# Substitutions in an antibody Fv against ferrous iron transport protein A

The surface this Fv covers on ferrous iron transport protein A, from a Bacillota bacterium, consists mostly of strands and loops, mixing hydrophobic and charged side chains.

Target: MAGRSYKTEKVVSLAALSPWEKGIILRLPEDWLLVRRLAACGLLPGVEVVVQRRQPAYIIQAGAARIALDRRTAAGIMVLTGGEQ

Starting Fv: VH: EVQLVESGGGLEQPGGSLRLSCAGSGFTFSSYYMTWVRQAPGKGLEWVSSINPSGSSIYYADSVKGRFTISRDNSKNTLYLQMNSLRAEDTAVYYCAKDQGGGGYSSNLLGMDVWGQGTTVTVSS VL: DIVMTQSPLSLPVTPGEPASISCRSSQSLLYVRRVHLLDWYLQKSGQSPQLLIYLNYLRASGVPDRFSGSGSGTDFTLKISRVEAEDVGFYYCMQGYSNLFTFGQGTKLEIK

Predicted complex (target, then binder):
């Protein structure tokens, strides 16, 4: 597909992604109750997410699901980002 | 500038105790896994202990379990290693290191990107 | 416990030539997708270790692109495409996969 770009891969917080950037989840936050809620939404290590919006809440897409996260929760999720966009 | 500075090393007798400190600056200390790694004279690197951001998950190498206690005080940006029941084989340079990943769910390390200069512990009679 | 085995343990090289260091783990380090929890560190004489490569293939900040990591499962390789004098030192692989983290024995890279 024409127009694709490449960015150096790196590990960042989900909160550091711009709209339409994607990442593969590597780590969830340490709060076990929060982890259970994220897992119930399908947010697990290995899942690819796309940030759609950062305000007023983080709206991310994981497969067919759209999930709203507050900033603190998004900051606690580490992702592998970059590569072919 | 991100920095880690160890202190508290010294000479002790077998069975003695030492407390090592590692002061962090230039980053949000409370967001990162912290690790102690040691190196005996002329030998390779040996992982000693790691602690997650909140201090709720702690891991030790078998060689130090029960004798060493890792802790952190996030209000002082400081990591600690309390070493009790010291043995000659604990003689080493002790480094603290910041793990690159933030958050604290997993026991996995994502790469120790900042290291201190090390502090020397010598255990001999 | 995951045992990490490096080879060679001593690696004399001619400046400008490539170098390759192998690291083998006693079990798979695959985490998710293409990510393996395997790092490479360099320790120069009289200095603290520094991170070169993390998660098998990602270069740490400031590391020249002549350094690369590759491999999968249990077999990993650090390559230096053209060795420079500043690359002399001890290289260690490390697994970050389990809660009992381990280093390889180290490989001494030196100019012959």
């Amino acid at each position: 597909m024409a127009g694709r770009s490449y960015k150096t891969e790196k590990v960042v917080s989900l909160a550091a992604l711009s709209p339409w950037e994607k990442g593969i989840i590597l780590r969830l936050p340490e709060d076990w109750l929060l982890v259970r809620r994220l897992a119930a939404c399908g947010l697990l290590p290995g899942v690819e997410v796309v940030v759609q919006r950062r305000q007023p809440a983080y709206i991310i897409q994981a497969g067919a699901a759209r999930i709203a996260l507050d900033r603190r929760t998004a900051a606690g999720i580490m992702v592998l980002t970059g590569g072919e966009q | 500038e991100v920095q880690l500075v160890e202190s508290g090393g010294g000479l002790e007798q077998p069975g003695g105790s030492l407390r090592l400190s590692c002061a962090g600056s230039g980053f949000t200390f409370s967001s990162y896994y912290m690790t102690w790694v040691r190196q005996a004279p002329g030998k390779g690197l040996e992982w000693v202990s790691s602690i997650n951001p909140s201090g709720s998950s702690i891991y030790y190498a078998d060689s130090v379990k029960g004798r060493f206690t890792i802790s952190r005080d996030n209000s002082k940006n400081t990591l600690y290693l309390q070493m009790n029941s010291l043995r000659a084989e604990d003689t080493a340079v002790y480094y603290c290191a910041k793990d690159q990943g933030g958050g604290g769910y997993s026991s996995n390390l994502l790469g120790m990107d900042v290291w201190g200069q090390g502090t020397t512990v010598t255990v001999s009679s | 416990d995951i045992v990490m085995t490096q080879s060679p343990l001593s690696l004399p090289v001619t400046p400008g030539e490539p170098a390759s260091i192998s690291c083998r783990s006693s079990q798979s380090l695959l985490y998710v997708r293409r990510v393996h929890l395997l790092d490479w560190y360099l320790q120069k004489s009289g200095q603290s270790p520094q991170l070169l490569i993390y998660l098998n293939y990602l270069r740490a900040s400031g590391v020249p692109d002549r350094f690369s990591g590759s491999g999968s499962g249990t077999d990993f390789t650090l390559k230096i495409s053209r060795v420079e004098a500043e690359d002399v030192g001890f290289y260690y692989c490390m697994q970050g996969y389990s809660n009992l983290f381990t280093f390889g024995q180290g490989t001494k890279l030196e100019i012959k």

All structures and binding outcomes here are predictions, with no assay behind them. Numbering is sequential along each chain.

The heavy chain meets target R27, L28, E30 and V35, while the light chain covers target E9, V11, I24, L26, P45 and G46. Each design modifies the best so far, called the template.

## Heavy-chain P53G

Heavy-chain P53, in CDR-H2, grazes target E30. According to the model, P53G leaves binding about the same. The glycine backbone hydrogen-bonds to target E30, but added flexibility may offset that. The template stays.

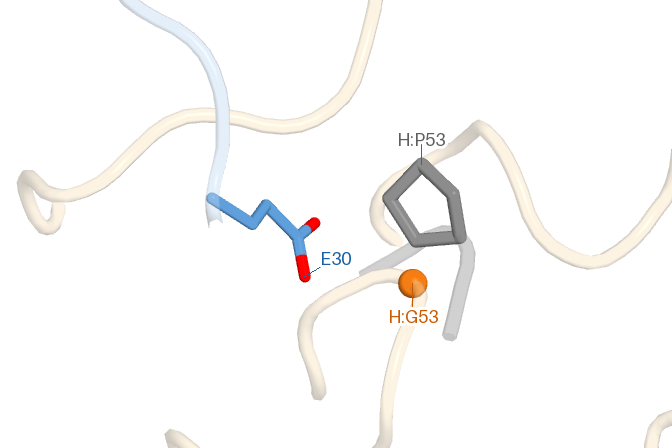
Heavy-chain P53G beside target E30, with the old side chain gray, the new orange and the target blue. Throughout, dashed lines are the polar contacts of just the one model drawn; the description keeps to bonds found in a majority of the models.

## Heavy-chain Y105L, light-chain Y31Q and Y57F

Heavy-chain Y105 (CDR-H3) shares a backbone hydrogen bond with target L28 and packs against L28 and V35. Light-chain Y31 (CDR-L1) and Y57 (CDR-L2) pack against and hydrogen-bond to target L26 and E9, respectively. With all three replaced, predicted binding declines sharply. No reliable pose emerges, so no single tyrosine can be blamed.

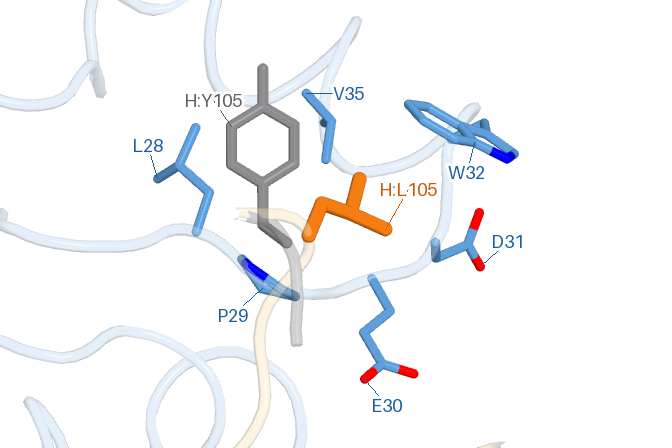
Heavy-chain Y105L with target L28, W32 and V35.

## Heavy-chain Y33K, light-chain Y31H and R33I

Heavy-chain Y33 (CDR-H1) rests on target R27. Light-chain Y31 and R33 hydrogen-bond to the target backbone at L26 and G46, and the arginine also lies against target I24. This combination seems to hurt badly in the model, which cannot place the Fv confidently. Losing both CDR-L1 bonds is a plausible cause.

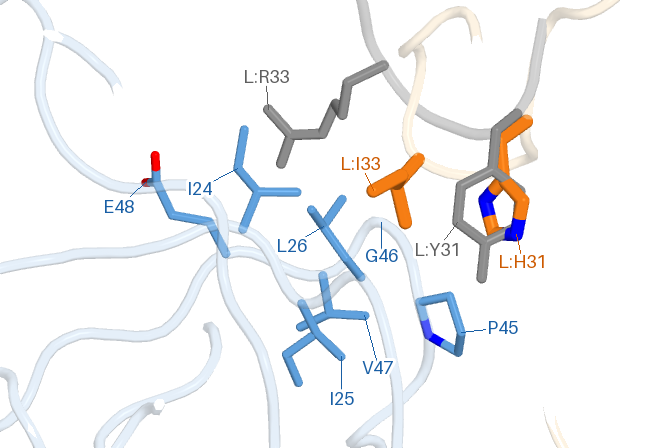
Light-chain R33I and Y31H, overlaid on the template's pose, near target I24, L26 and G46.

## Heavy-chain Y105L

Here only the tyrosine against target L28 and V35 changes. The variant is predicted to bind about as strongly, and is not kept. Leucine only brushes target P29 and V35, so the tyrosine's contacts look dispensable. The earlier triple substitution therefore probably owes its drop to light-chain Y31Q, Y57F or a combined effect.

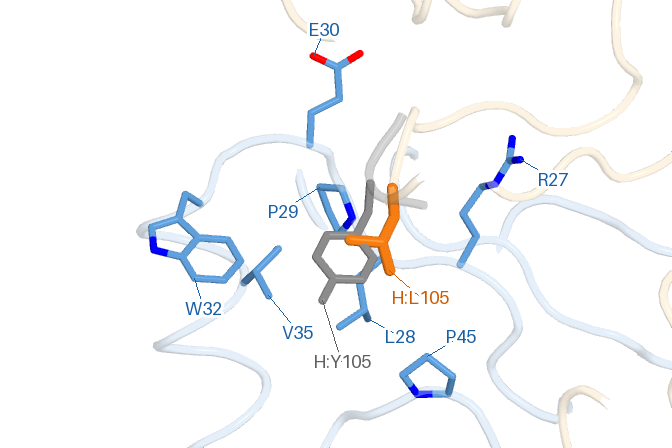
Heavy-chain Y105L with target L28, P29 and V35.

## Heavy-chain N52D, light-chain Y57F

Heavy-chain N52 (CDR-H2) hydrogen-bonds to target E30, as light-chain Y57 does to target E9. According to the model, the pair greatly decreases binding, leaving no dependable pose. Aspartate may repel one glutamate, while phenylalanine lacks the hydroxyl to bond to the other. Light-chain Y57F now appears in two large drops, though in neither alone.

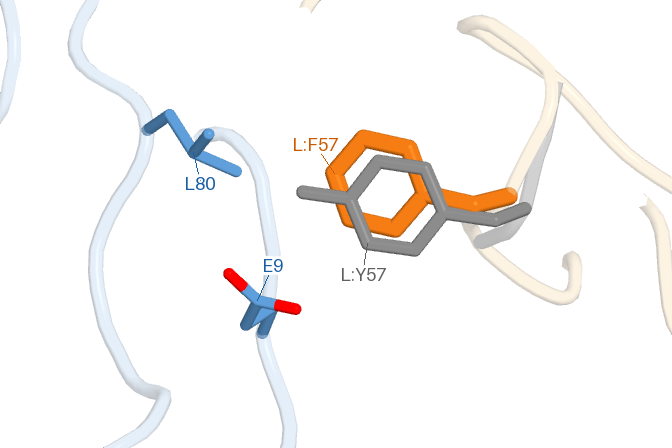
Light-chain Y57F with target E9 and L80.

## Light-chain R33K

Light-chain R33 lies along target I24 and bonds to the target's G46 backbone. When lysine is introduced, predicted binding holds steady, and the template stays. The hydrogen bond goes, but lysine packs against both residues, and light-chain V35 gains contact with target L26. Packing may be enough here.

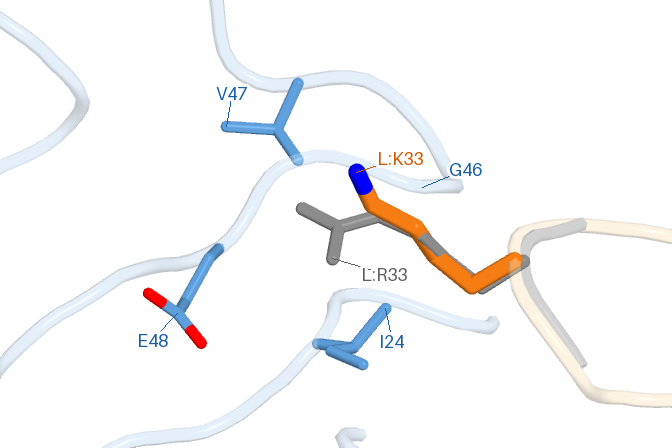
Light-chain R33K with target I24 and G46.

## Heavy-chain S106Y, light-chain L30Y

Heavy-chain S106 (CDR-H3) skims target R27, and light-chain L30 (CDR-L1) has no lasting target contact. The change seems to help predicted binding, and this design becomes the template. Neither tyrosine touches the target consistently, and heavy-chain Y105 loses its packing against target L28, so the contacts don't explain the gain.

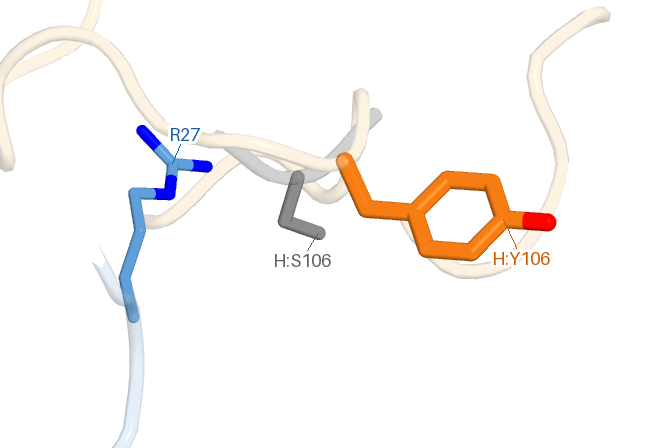
Heavy-chain S106Y with target R27.

## Light-chain R33P

This substitution again removes the arginine contacting target I24 and G46. The variant is expected to bind less strongly and is dropped. Proline hardly reaches either residue. Since lysine is tolerated without the hydrogen bond, lost packing or a constrained loop is the likelier cause.

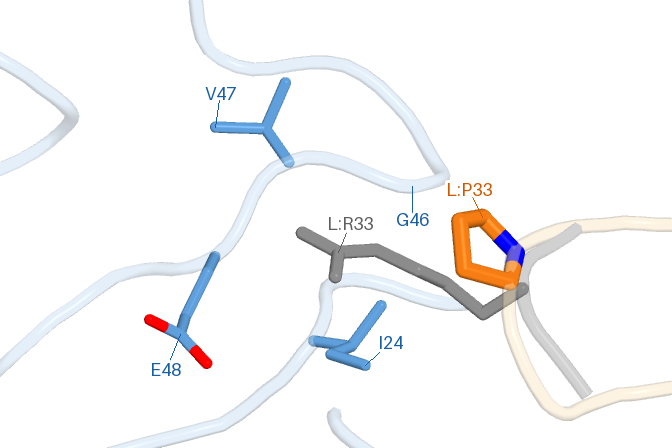
Light-chain R33P with target I24 and G46.

## Heavy-chain G103D, light-chain Y57D and L58E

Heavy-chain G103 (CDR-H3) lightly touches target R27 and L28. Light-chain Y57 bonds to target E9, and light-chain L58 packs against target E9 and L80. According to the model, these substitutions decrease binding severely. No trustworthy pose remains, but three new carboxylates near target E9 and E30 suggest charge repulsion.

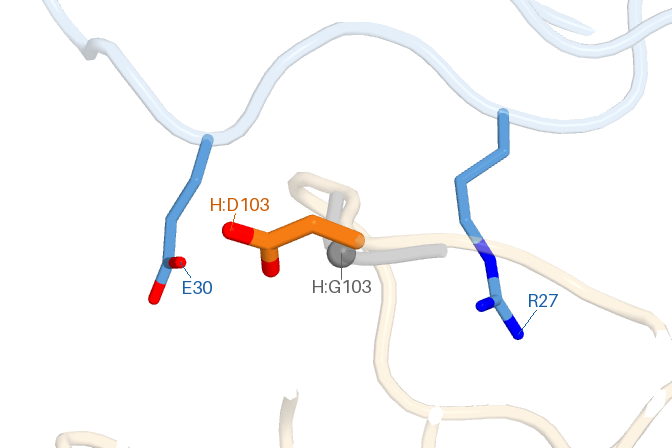
Heavy-chain G103D with target R27 and E30.

## Heavy-chain N108I and L110T

Both CDR-H3 residues meet target R27, the asparagine through a backbone hydrogen bond and the leucine by packing. With both replaced, predicted binding holds steady, so neither is kept. Isoleucine retains the bond, while threonine makes little contact. Heavy-chain Y106 gains packing against target L28 and L44, perhaps balancing the contacts that heavy-chain P53 and S54 lose with target E30.

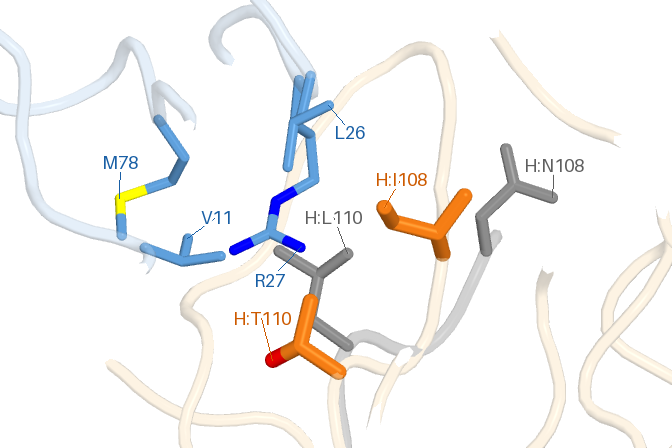
Heavy-chain N108I and L110T with target R27 and M78.

## Heavy-chain Y105H

In this template, heavy-chain Y105 rests against target W32 and V35. The change seems to do little to predicted binding and is not kept. Histidine only grazes target E30 and W32, again suggesting that this position's packing contributes little.

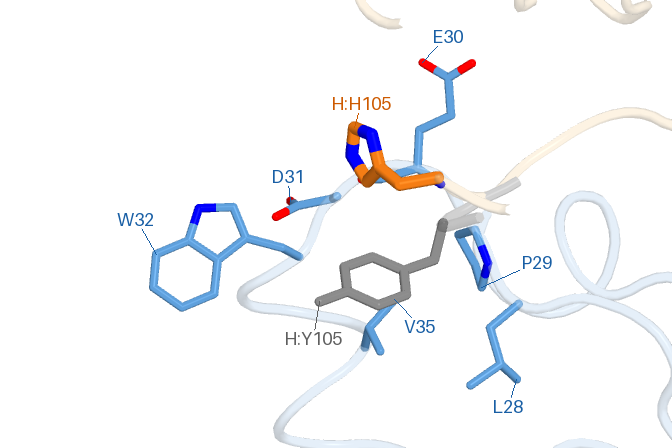
Heavy-chain Y105H with target E30, W32 and V35.

## Heavy-chain P53E and Y105V

The proline packs against target E30, and the tyrosine against target W32 and V35. The variant is predicted to bind about as strongly, so the template stays. Valine contacts all three target residues. The new glutamate forms a salt bridge with target R27 but sits near target E30, so attraction and repulsion may cancel.

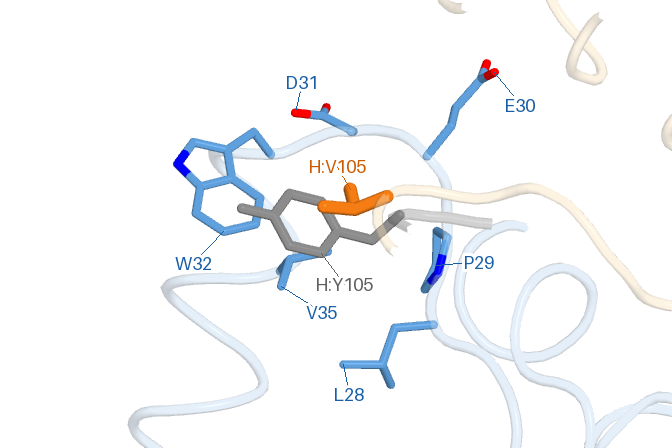
Heavy-chain Y105V with target E30, W32 and V35.

## Heavy-chain Y33R, G103S and S107G

Heavy-chain Y33 has no persistent target contact in this template. Heavy-chain G103 and S107 brush target R27, the former also target L28. According to the model, the trio increases binding, and it becomes the template.

The new residues touch the target lightly at most. However, heavy-chain Y106 now packs against target L28, V35 and L44, while heavy-chain S54 and N108 lose backbone hydrogen bonds. CDR-H3 may be settling differently, though no single substitution can take the credit.

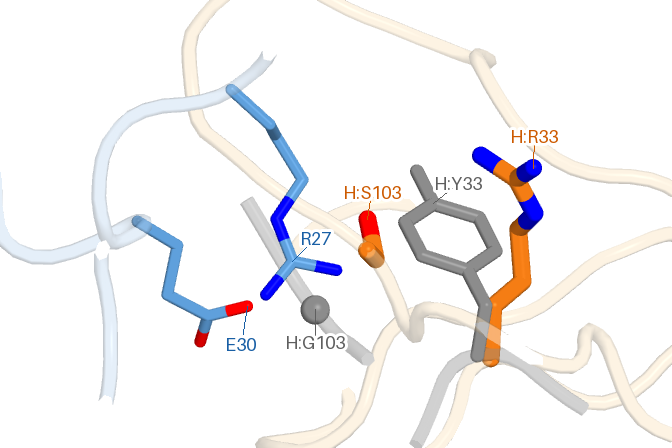
Heavy-chain G103S and Y33R with target R27 and E30.

## Heavy-chain G102K

Heavy-chain G102, in CDR-H3, bonds through its backbone to target R27. When lysine is introduced, predicted binding improves, and the substitution is carried forward.

Lysine keeps that bond and adds no salt bridge. Heavy-chain Y106 gains a backbone bond to target R27, while target E30 gains a bond from heavy-chain S103 and packing from heavy-chain N52. Heavy-chain S54, Y106 and L109 lose contacts with target E30, L44 and L26, respectively. The benefit may be indirect, with lysine restricting a loop that glycine leaves flexible.

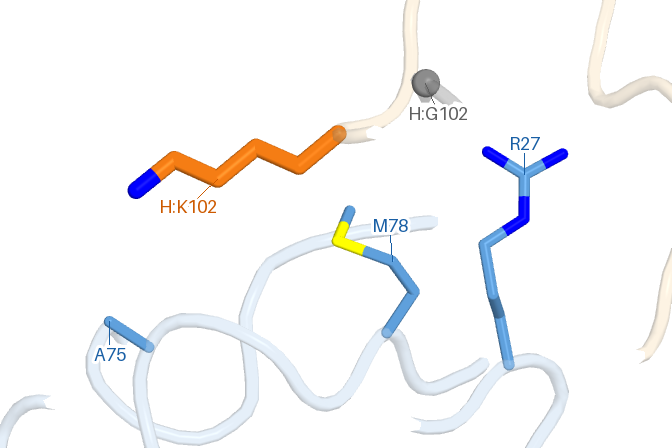
Heavy-chain G102K with target R27, A75 and M78.

## Heavy-chain G104A and Y106F

Heavy-chain G104 skims target R27 through E30. Heavy-chain Y106 bonds through its backbone to target R27 and packs against target L28 and P45. The variant is predicted to bind less strongly and is dropped.

Alanine packs against target R27, and phenylalanine against target L28, V35 and P45, but heavy-chain positions 106 and 107 lose their backbone bonds to the arginine. Either substitution might shift the loop enough to break them.

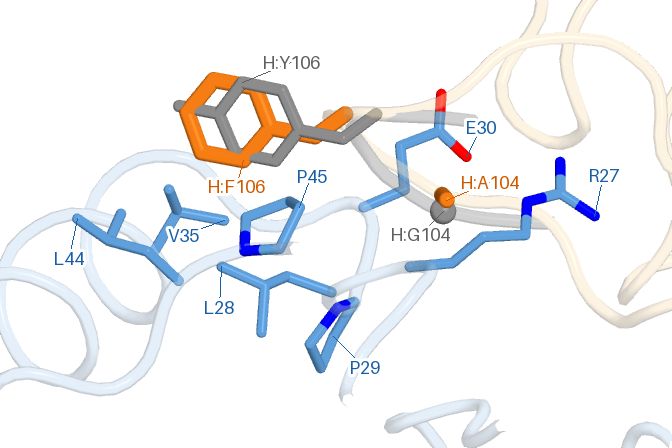
Heavy-chain G104A and Y106F with target R27, L28, V35 and P45.

## The final design and what this target wants

The best design carries heavy-chain Y33R, G102K, G103S, S106Y and S107G, plus light-chain L30Y. It is predicted to bind far better than the start, with a confidently modelled interface.

Final Fv: VH: EVQLVESGGGLEQPGGSLRLSCAGSGFTFSSYRMTWVRQAPGKGLEWVSSINPSGSSIYYADSVKGRFTISRDNSKNTLYLQMNSLRAEDTAVYYCAKDQGKSGYYGNLLGMDVWGQGTTVTVSS VL: DIVMTQSPLSLPVTPGEPASISCRSSQSLYYVRRVHLLDWYLQKSGQSPQLLIYLNYLRASGVPDRFSGSGSGTDFTLKISRVEAEDVGFYYCMQGYSNLFTFGQGTKLEIK

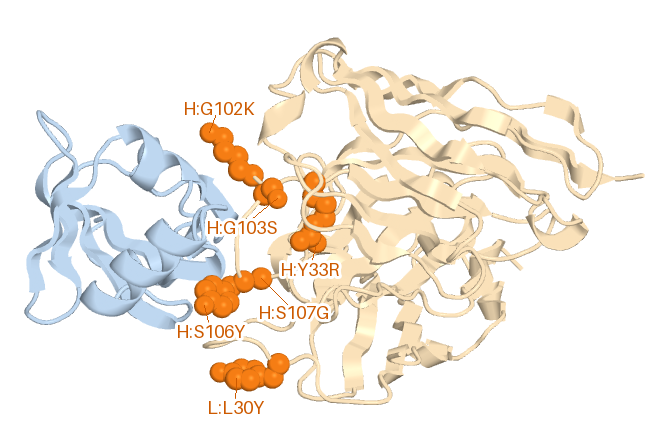
The final complex, with the target pale blue, the binder pale orange and the substituted side chains as orange spheres.

The predictions favor a CDR-H3 that surrounds target R27 with backbone hydrogen bonds, from heavy-chain positions 101, 102 and 106 to 108, supported by a salt bridge from heavy-chain D99. Lysine is preferred to glycine at heavy-chain 102, and tyrosine at heavy-chain 106 covers target L28 and P45. Heavy-chain 105 tolerates leucine, histidine or valine.

The target's glutamates pair with hydrogen-bond donors: heavy-chain N52 and S103 for E30, and light-chain Y57 and positively charged R34 for E9. The hydrophobic patch at target I24, L26 and P45 appears to suit light-chain Y31, V32 and a long arginine or lysine at 33.

The predictions argue against proline at light-chain 33 and against disturbing the backbone bonds to target R27. They also discourage replacing light-chain Y31 or Y57 and putting acids at heavy-chain 52 or 103 or light-chain 57 or 58, although that evidence comes only from combined substitutions.